Q: The target is a GreA/GreB transcription elongation factor C-terminal domain-containing protein from unclassified Planctomycetota.

Target sequence: MLSEKIIITAYDYLRLRGWSNLDILKSDLDYFKKILSDMLDDADIVSPWEIPPEVVTMNSKVHLKDYQTQEELILSLVFPPDADLKKNRLSILTPLGVALLGSKVGQQIETRIEVKQLLYQPESAGDFHL

Starting nanobody sequence: QVQLQESGGGLVAAGGSLRLSCAASGNFFLLGAMGWYRQAPGKERELVASISLGGRANYADSVKGRFTISRDNAKNTVYLAMASLKPEDTAVYYCAAALAGNFNDNLRNEEDYDYWGQGTQVTVSS

Co-folded model of the target and the binder:
Amino acid sequence: MLSEKIIITAYDYLRLRGWSNLDILKSDLDYFKKILSDMLDDADIVSPWEIPPEVVTMNSKVHLKDYQTQEELILSLVFPPDADLKKNRLSILTPLGVALLGSKVGQQIETRIEVKQLLYQPESAGDFHL
Amino acid sequence: QVQLQESGGGLVAAGGSLRLSCAASGNFFLLGAMGWYRQAPGKERELVASISLGGRANYADSVKGRFTISRDNAKNTVYLAMASLKPEDTAVYYCAAALAGNFNDNLRNEEDYDYWGQGTQVTVSS
């Protein structure tokens, strides 16, 4: 079975690589750091203005639907210091976080959750500093 | 929102075994650490075991070697396998879950858990 490479921006790659290597993170996150590191090793790296508009990038705001429960959720995918799920800000170092990065509108996550819509992608909005 | 439902409690003889289950529903893919607390009559609620997103478990000293916590993220369920049960283990057992945070470490404090089940009674007879 073939793994599909993700596309990420050079800016996201550099910042994510920094987080995947930081010693200050607790050891129970090592599993997610390893998953993220492996994704980055295999990724196609593009400039921020070349990223397809349907690809989830860091600080993107996504609309998700869980087809088993019919629940819908709007989350931003963020770096760990910005995480606050009470404000719908999901850390990259979580099961859903690592699965969302580089996913595309229409893609299924965890066999039952669909990325319905990308409500905000920083790159598409010209927010290249995010 | 997340709802937690415990099952598997009951009456068991000393030395026996039970397995508690706690199923999460709703937005459970937002959860981080999960755990089990218990409250015996006349006592404060206390941590029994917790498990992080990454699978690292913590146990109260009184249950180490006898109880095992595990989780199945695909089924949004956490388990507590209880062996070598003693009358002192008699309590209402509560499932608890926290929202995933910045860093999902050391959730030993009761106030760190955002969601709680209604509890299931475990009674260990002599």

A: All structures and changes in binding here are computed predictions, not measurements.

Q: With each chain numbered sequentially, what does p.Asn102Thr in the binder's CDR3 do?

A: Predicted binding is reduced, so the starting design remains the baseline. Asn102 rests against target Pro80. Threonine keeps that contact and adds a hydrogen bond to the proline's backbone, so the contacts do not explain the decline.

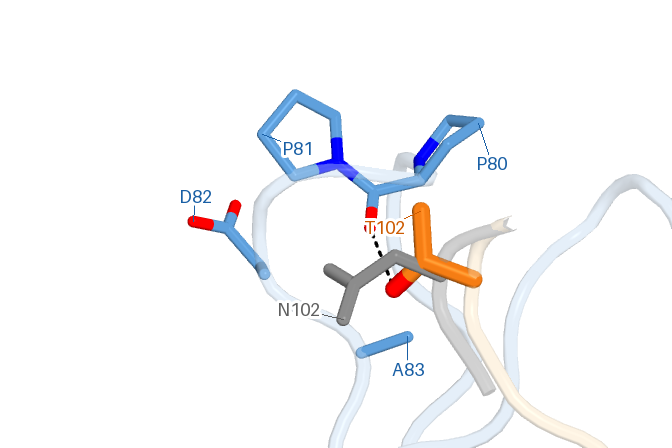
The p.Asn102Thr site, with the old side chain in gray, the new one in orange, and target Pro80, Pro81, Asp82 and Ala83 in blue. The close-ups each come from a single predicted structure, whose polar contacts are dashed; the text counts only contacts that most of the models share.

Q: What about p.Phe29Tyr in CDR1?

A: Predicted affinity increases, and this mutant becomes the baseline. Phe29 sits among target Leu73, Leu96 and Ile113. Tyrosine preserves that packing and hydrogen-bonds to target Asp66, while the backbone of binder Gln1 gains a hydrogen bond to target Glu71. A ring with a polar tip seems to suit a hydrophobic patch with an acidic edge.

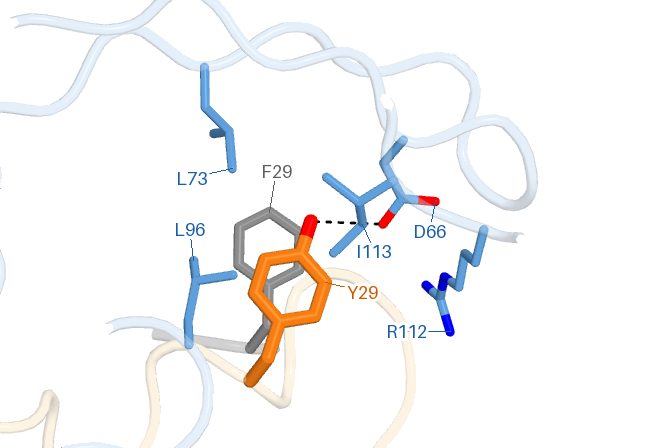
The p.Phe29Tyr substitution among target Asp66, Leu73, Leu96, Arg112 and Ile113.

Q: How does p.Gly54Thr in CDR2 fare with p.Gly101Ser in CDR3?

A: The pair reduces predicted binding and is dropped. Gly54 only grazes target Asp28, whereas threonine hydrogen-bonds to it and lies against target Tyr31. Gly101 brushes target Ala83 and Ser91, but serine finds no lasting partner. Neighboring contacts shift too, with binder Asn102 leaving target Ala83. The cost may lie in CDR3, though this mutant cannot separate the substitutions.

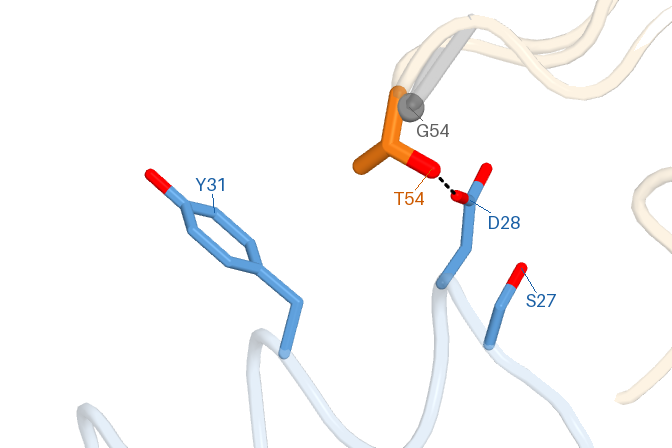
The p.Gly54Thr site near target Ser27, Asp28 and Tyr31, with the old binder overlaid on the new pose.

Q: And arginine at both positions, p.Gly54Arg and p.Gly101Arg?

A: Predicted affinity decreases sharply, and the baseline stands. The glycines lightly touch target Asp28, Ala83 and Ser91, but the mutant cannot be placed reliably, so its contacts are unknown. One or both long, charged side chains may simply lack room.

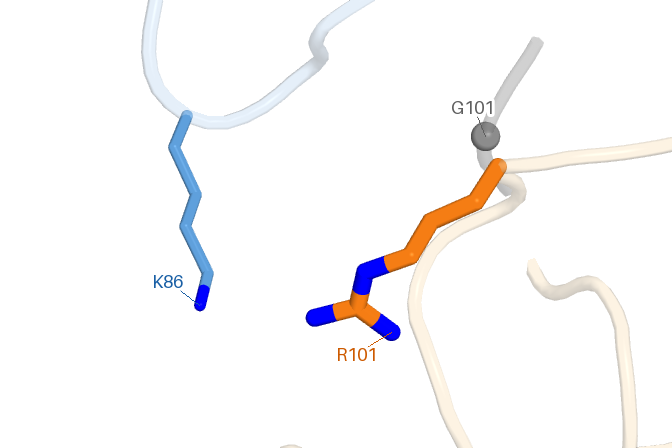
The p.Gly101Arg site beside target Lys86, with the mutant superimposed on the earlier design's pose.

Q: What happens with p.Leu99Phe and p.Asp105Glu, both in CDR3?

A: Predicted binding is greatly reduced, so neither is kept. In the baseline, Leu99 nestles against target Leu85 and Lys86, and Asp105 skims target Lys26 and Asp28. No trustworthy arrangement emerges for the mutant. A bulky ring might fit poorly in the leucine's place, but the glutamate could also contribute.

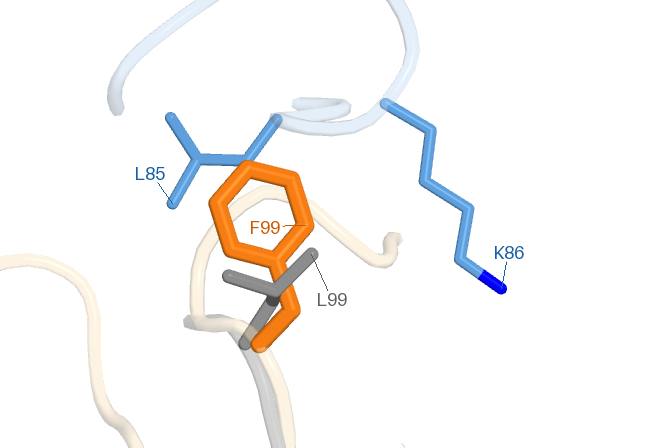
The p.Leu99Phe site by target Leu85 and Lys86, with the mutant set onto the earlier design's pose.

Q: What comes of p.Phe28Tyr in CDR1 together with p.Leu107Pro in CDR3?

A: Predicted binding is improved, and both enter the baseline. Phe28 leans on target Arg112, whereas tyrosine hydrogen-bonds to it. Binder position 107 has no stable target contact before or after, though proline could stiffen the loop. Elsewhere, binder Arg56 gains a salt bridge to target Asp28, and binder Asn102 loses target Ala83. Neither substitution can be credited alone.

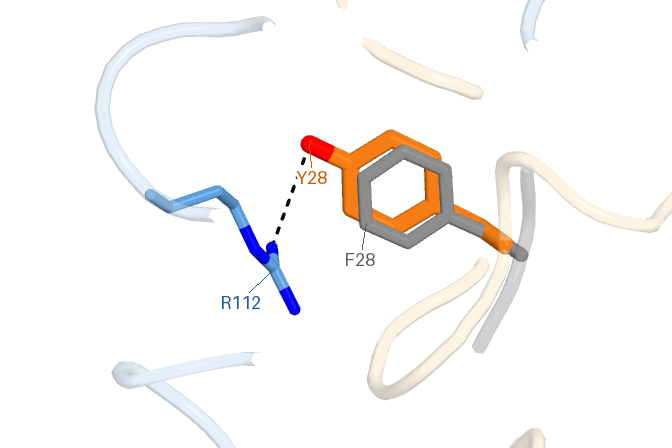
The p.Phe28Tyr substitution next to target Arg112.

Q: How about p.Gly54Ala in CDR2 with p.Asp105Tyr in CDR3?

A: Predicted affinity decreases, leaving the baseline as it is. Alanine meets target Asp28 more fully than glycine does. Binder Asp105 presses against that same aspartate despite their like charges, while tyrosine hardly reaches it. Removing a repulsion might be expected to help, so the contacts offer no clear explanation.

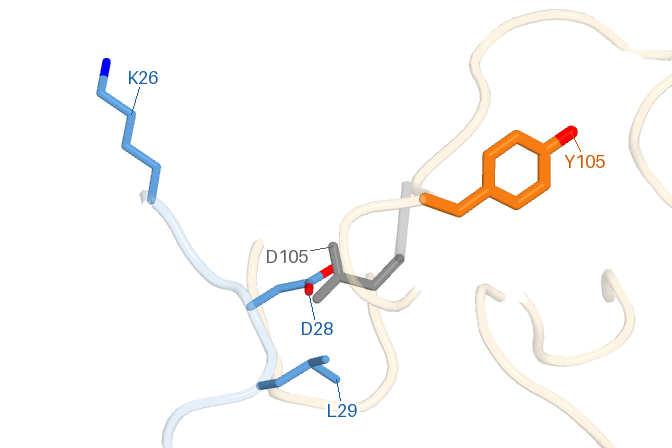
The p.Asp105Tyr substitution with target Lys26, Asp28 and Leu29.

Q: What do p.Tyr29Trp in CDR1 and p.Phe103Val in CDR3 do?

A: They bring a large decrease in predicted affinity and are discarded. Baseline Tyr29 bonds to target Asp66 from within its hydrophobic patch, and Phe103 touches target Trp19, Leu25 and Pro80. The mutant's placement is too uncertain to give contacts. Tryptophan may be too large for the patch, although the valine's effect is not separated.

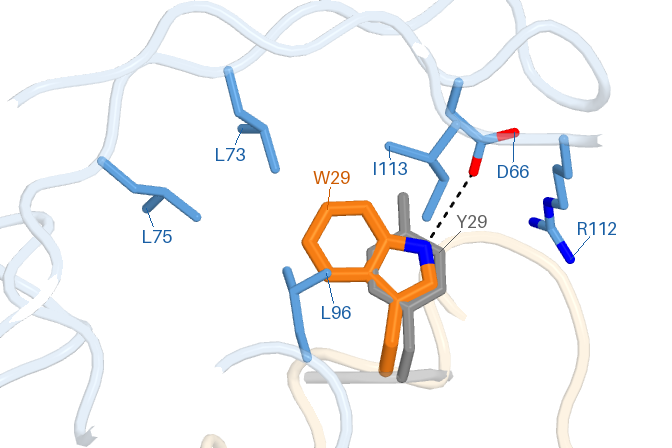
The p.Tyr29Trp site amid target Asp66, Leu73, Leu75, Leu96, Arg112 and Ile113.

Q: And the CDR2 neighbors p.Leu53Tyr and p.Gly54Thr?

A: Together they improve predicted binding, giving a new baseline. Tyr53 retains the leucine's contacts with target Phe32 and Pro95, adds target Tyr31, and makes a backbone hydrogen bond to target Asp28. Thr54 replaces glycine's faint touch with hydrogen bonds to that aspartate and also meets Tyr31. Meanwhile, binder Phe103 loses target Trp19 and Leu25.

Fuller coverage of the aromatic surface around target Tyr31 plausibly helps. Since the same threonine belongs to a losing pair with p.Gly101Ser, its companion substitution appears to matter.

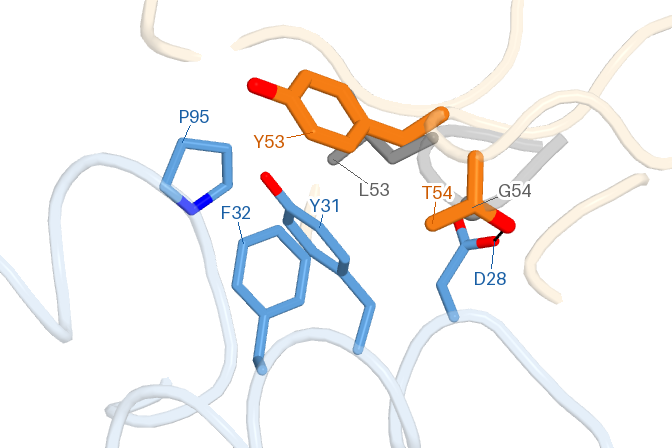
The p.Leu53Tyr and p.Gly54Thr substitutions with target Asp28, Tyr31, Phe32 and Pro95.

Q: What is the effect of p.Asn109Asp in CDR3?

A: Predicted binding is essentially unchanged, and the baseline keeps asparagine. Neither side chain holds a contact with the target, which probably explains why the added charge matters little.

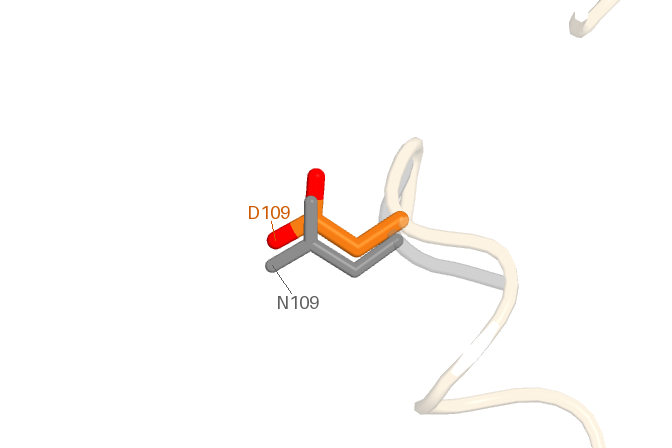
The p.Asn109Asp site, with no target residue near enough to draw.

Q: And p.Phe103Ile, in the same loop?

A: Predicted affinity stays about level, and the substitution is not adopted. Phe103 now lies against target Leu29 and Pro80, while isoleucine makes no persistent contact. The ring's packing therefore seems to contribute little in this baseline.

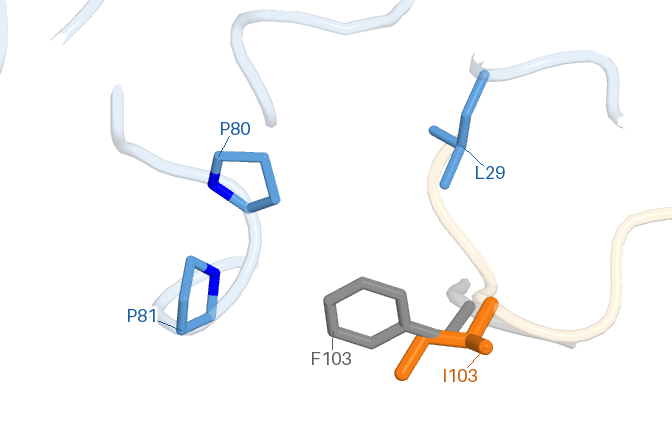
The p.Phe103Ile substitution near target Leu29, Pro80 and Pro81.

Q: How does p.Tyr29Leu in CDR1 do alongside p.Tyr53Glu in CDR2?

A: Predicted binding is strongly reduced, so both tyrosines stay. Leu29 still touches target Asp66 and Ile113 but loses the hydrogen bond, along with target Leu73, Leu96 and Arg112. Glu53 gives up target Tyr31 and Phe32 and brings negative charge near target Asp28, whose salt bridge to binder Arg56 disappears. New contacts from binder Asn27 and Tyr28 apparently cannot compensate. Lost aromatic packing is a likely cause, at either site or both.

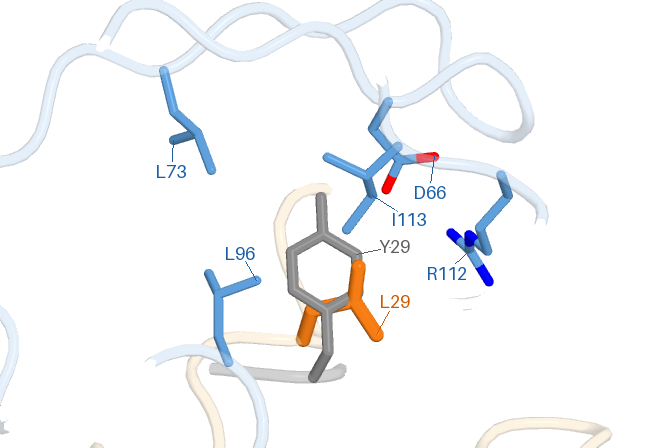
The p.Tyr29Leu site with target Asp66, Leu73, Leu96, Arg112 and Ile113.

Q: What about p.Tyr29His by itself?

A: Predicted affinity decreases, and Tyr29 is retained. Histidine keeps the hydrogen bond to target Asp66 and the contact with Ile113, but no longer rests on target Leu73, Leu96 or Arg112. Binder Asn27 and Leu30 pick up target Leu73, while nearby hydrogen bonds to target Glu71 and Arg112 vanish. This suggests the Asp66 bond is not enough without the larger, more hydrophobic ring.

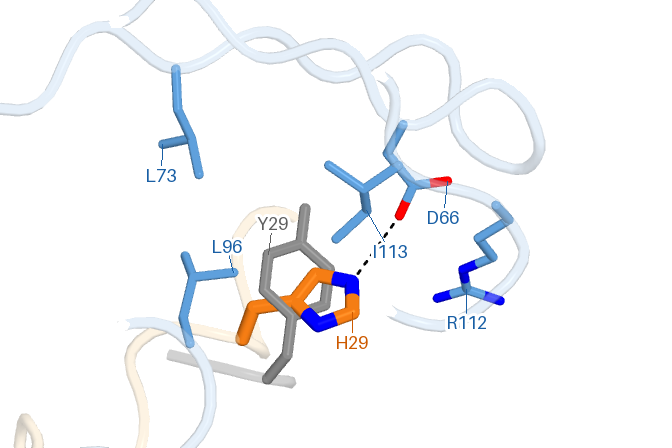
The p.Tyr29His substitution surrounded by target Asp66, Leu73, Leu96, Arg112 and Ile113.

Q: What does p.Leu99Ile in CDR3 change?

A: Predicted binding is reduced by a wide margin, so leucine remains. Leu99 contacts target Leu85 and Lys86, but isoleucine reaches only Leu85, and binder Phe103 also slips off target Pro80. The side chains are isomers, which points to shape: branching closer to the backbone may spoil the fit or shift the loop.

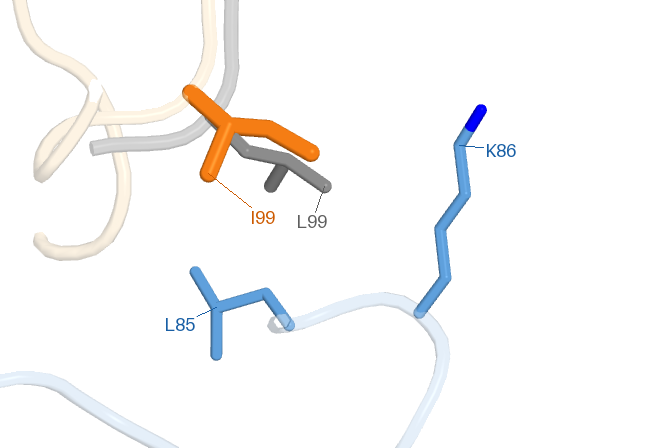
The p.Leu99Ile substitution beside target Leu85 and Lys86.

Q: And p.Tyr28Asp in CDR1?

A: There is no appreciable change in predicted affinity, and the baseline holds. Tyrosine's hydrogen bond and packing with target Arg112 give way to a salt bridge, while binder Tyr29 loses its hydrogen bond to target Asp66. The gain and losses may roughly cancel.

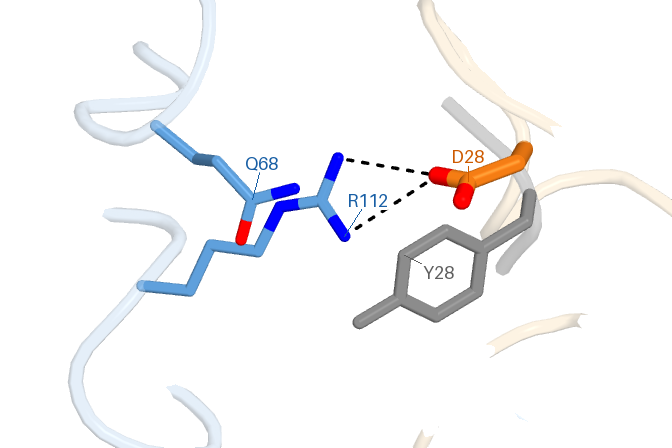
The p.Tyr28Asp substitution with target Gln68 and Arg112.

Q: Which design is best overall?

A: It is the one carrying p.Phe28Tyr, p.Phe29Tyr, p.Leu53Tyr, p.Gly54Thr and p.Leu107Pro. Its predicted binding is greatly improved over the start, and its interface is modelled with confidence.

Final sequence: QVQLQESGGGLVAAGGSLRLSCAASGNYYLLGAMGWYRQAPGKERELVASISYTGRANYADSVKGRFTISRDNAKNTVYLAMASLKPEDTAVYYCAAALAGNFNDNPRNEEDYDYWGQGTQVTVSS

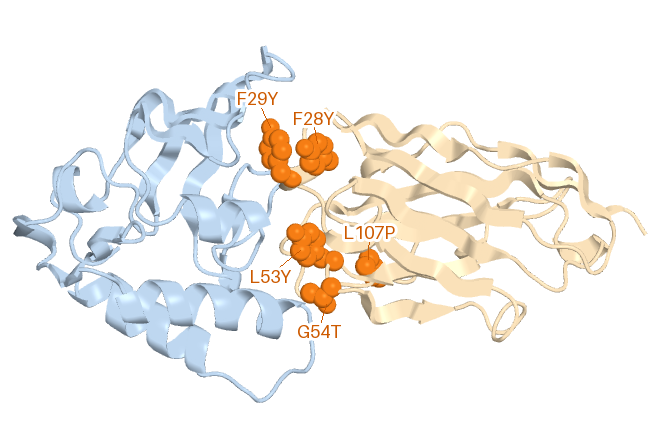
The whole final complex, with the target pale blue, the binder pale orange, and side chains that differ from the start as orange spheres.

Q: What does this target want from a binder?

A: In CDR1, the predictions favor tyrosine at 29, covering target Leu73, Leu96 and Ile113 while reaching Asp66. At binder position 28, tyrosine and aspartate serve about equally as partners for target Arg112. In CDR2, they favor Tyr53 with Thr54 by target Tyr31 and Phe32, with binder Ser52, Thr54 and Arg56 supplying polar partners for target Asp28. In CDR3, they favor leucine at 99 against target Leu85 and Lys86. Binder Asp114 forms a salt bridge with that lysine, though its contribution is untested. Isoleucine at 103 and aspartate at 109 are tolerated.

The predictions argue against histidine at 29, threonine at 102 and especially isoleucine at 99. Tryptophan or leucine at 29, glutamate at 53, arginine at 54, phenylalanine at 99 and replacements for Gly101 also look risky, but that evidence comes only from paired substitutions.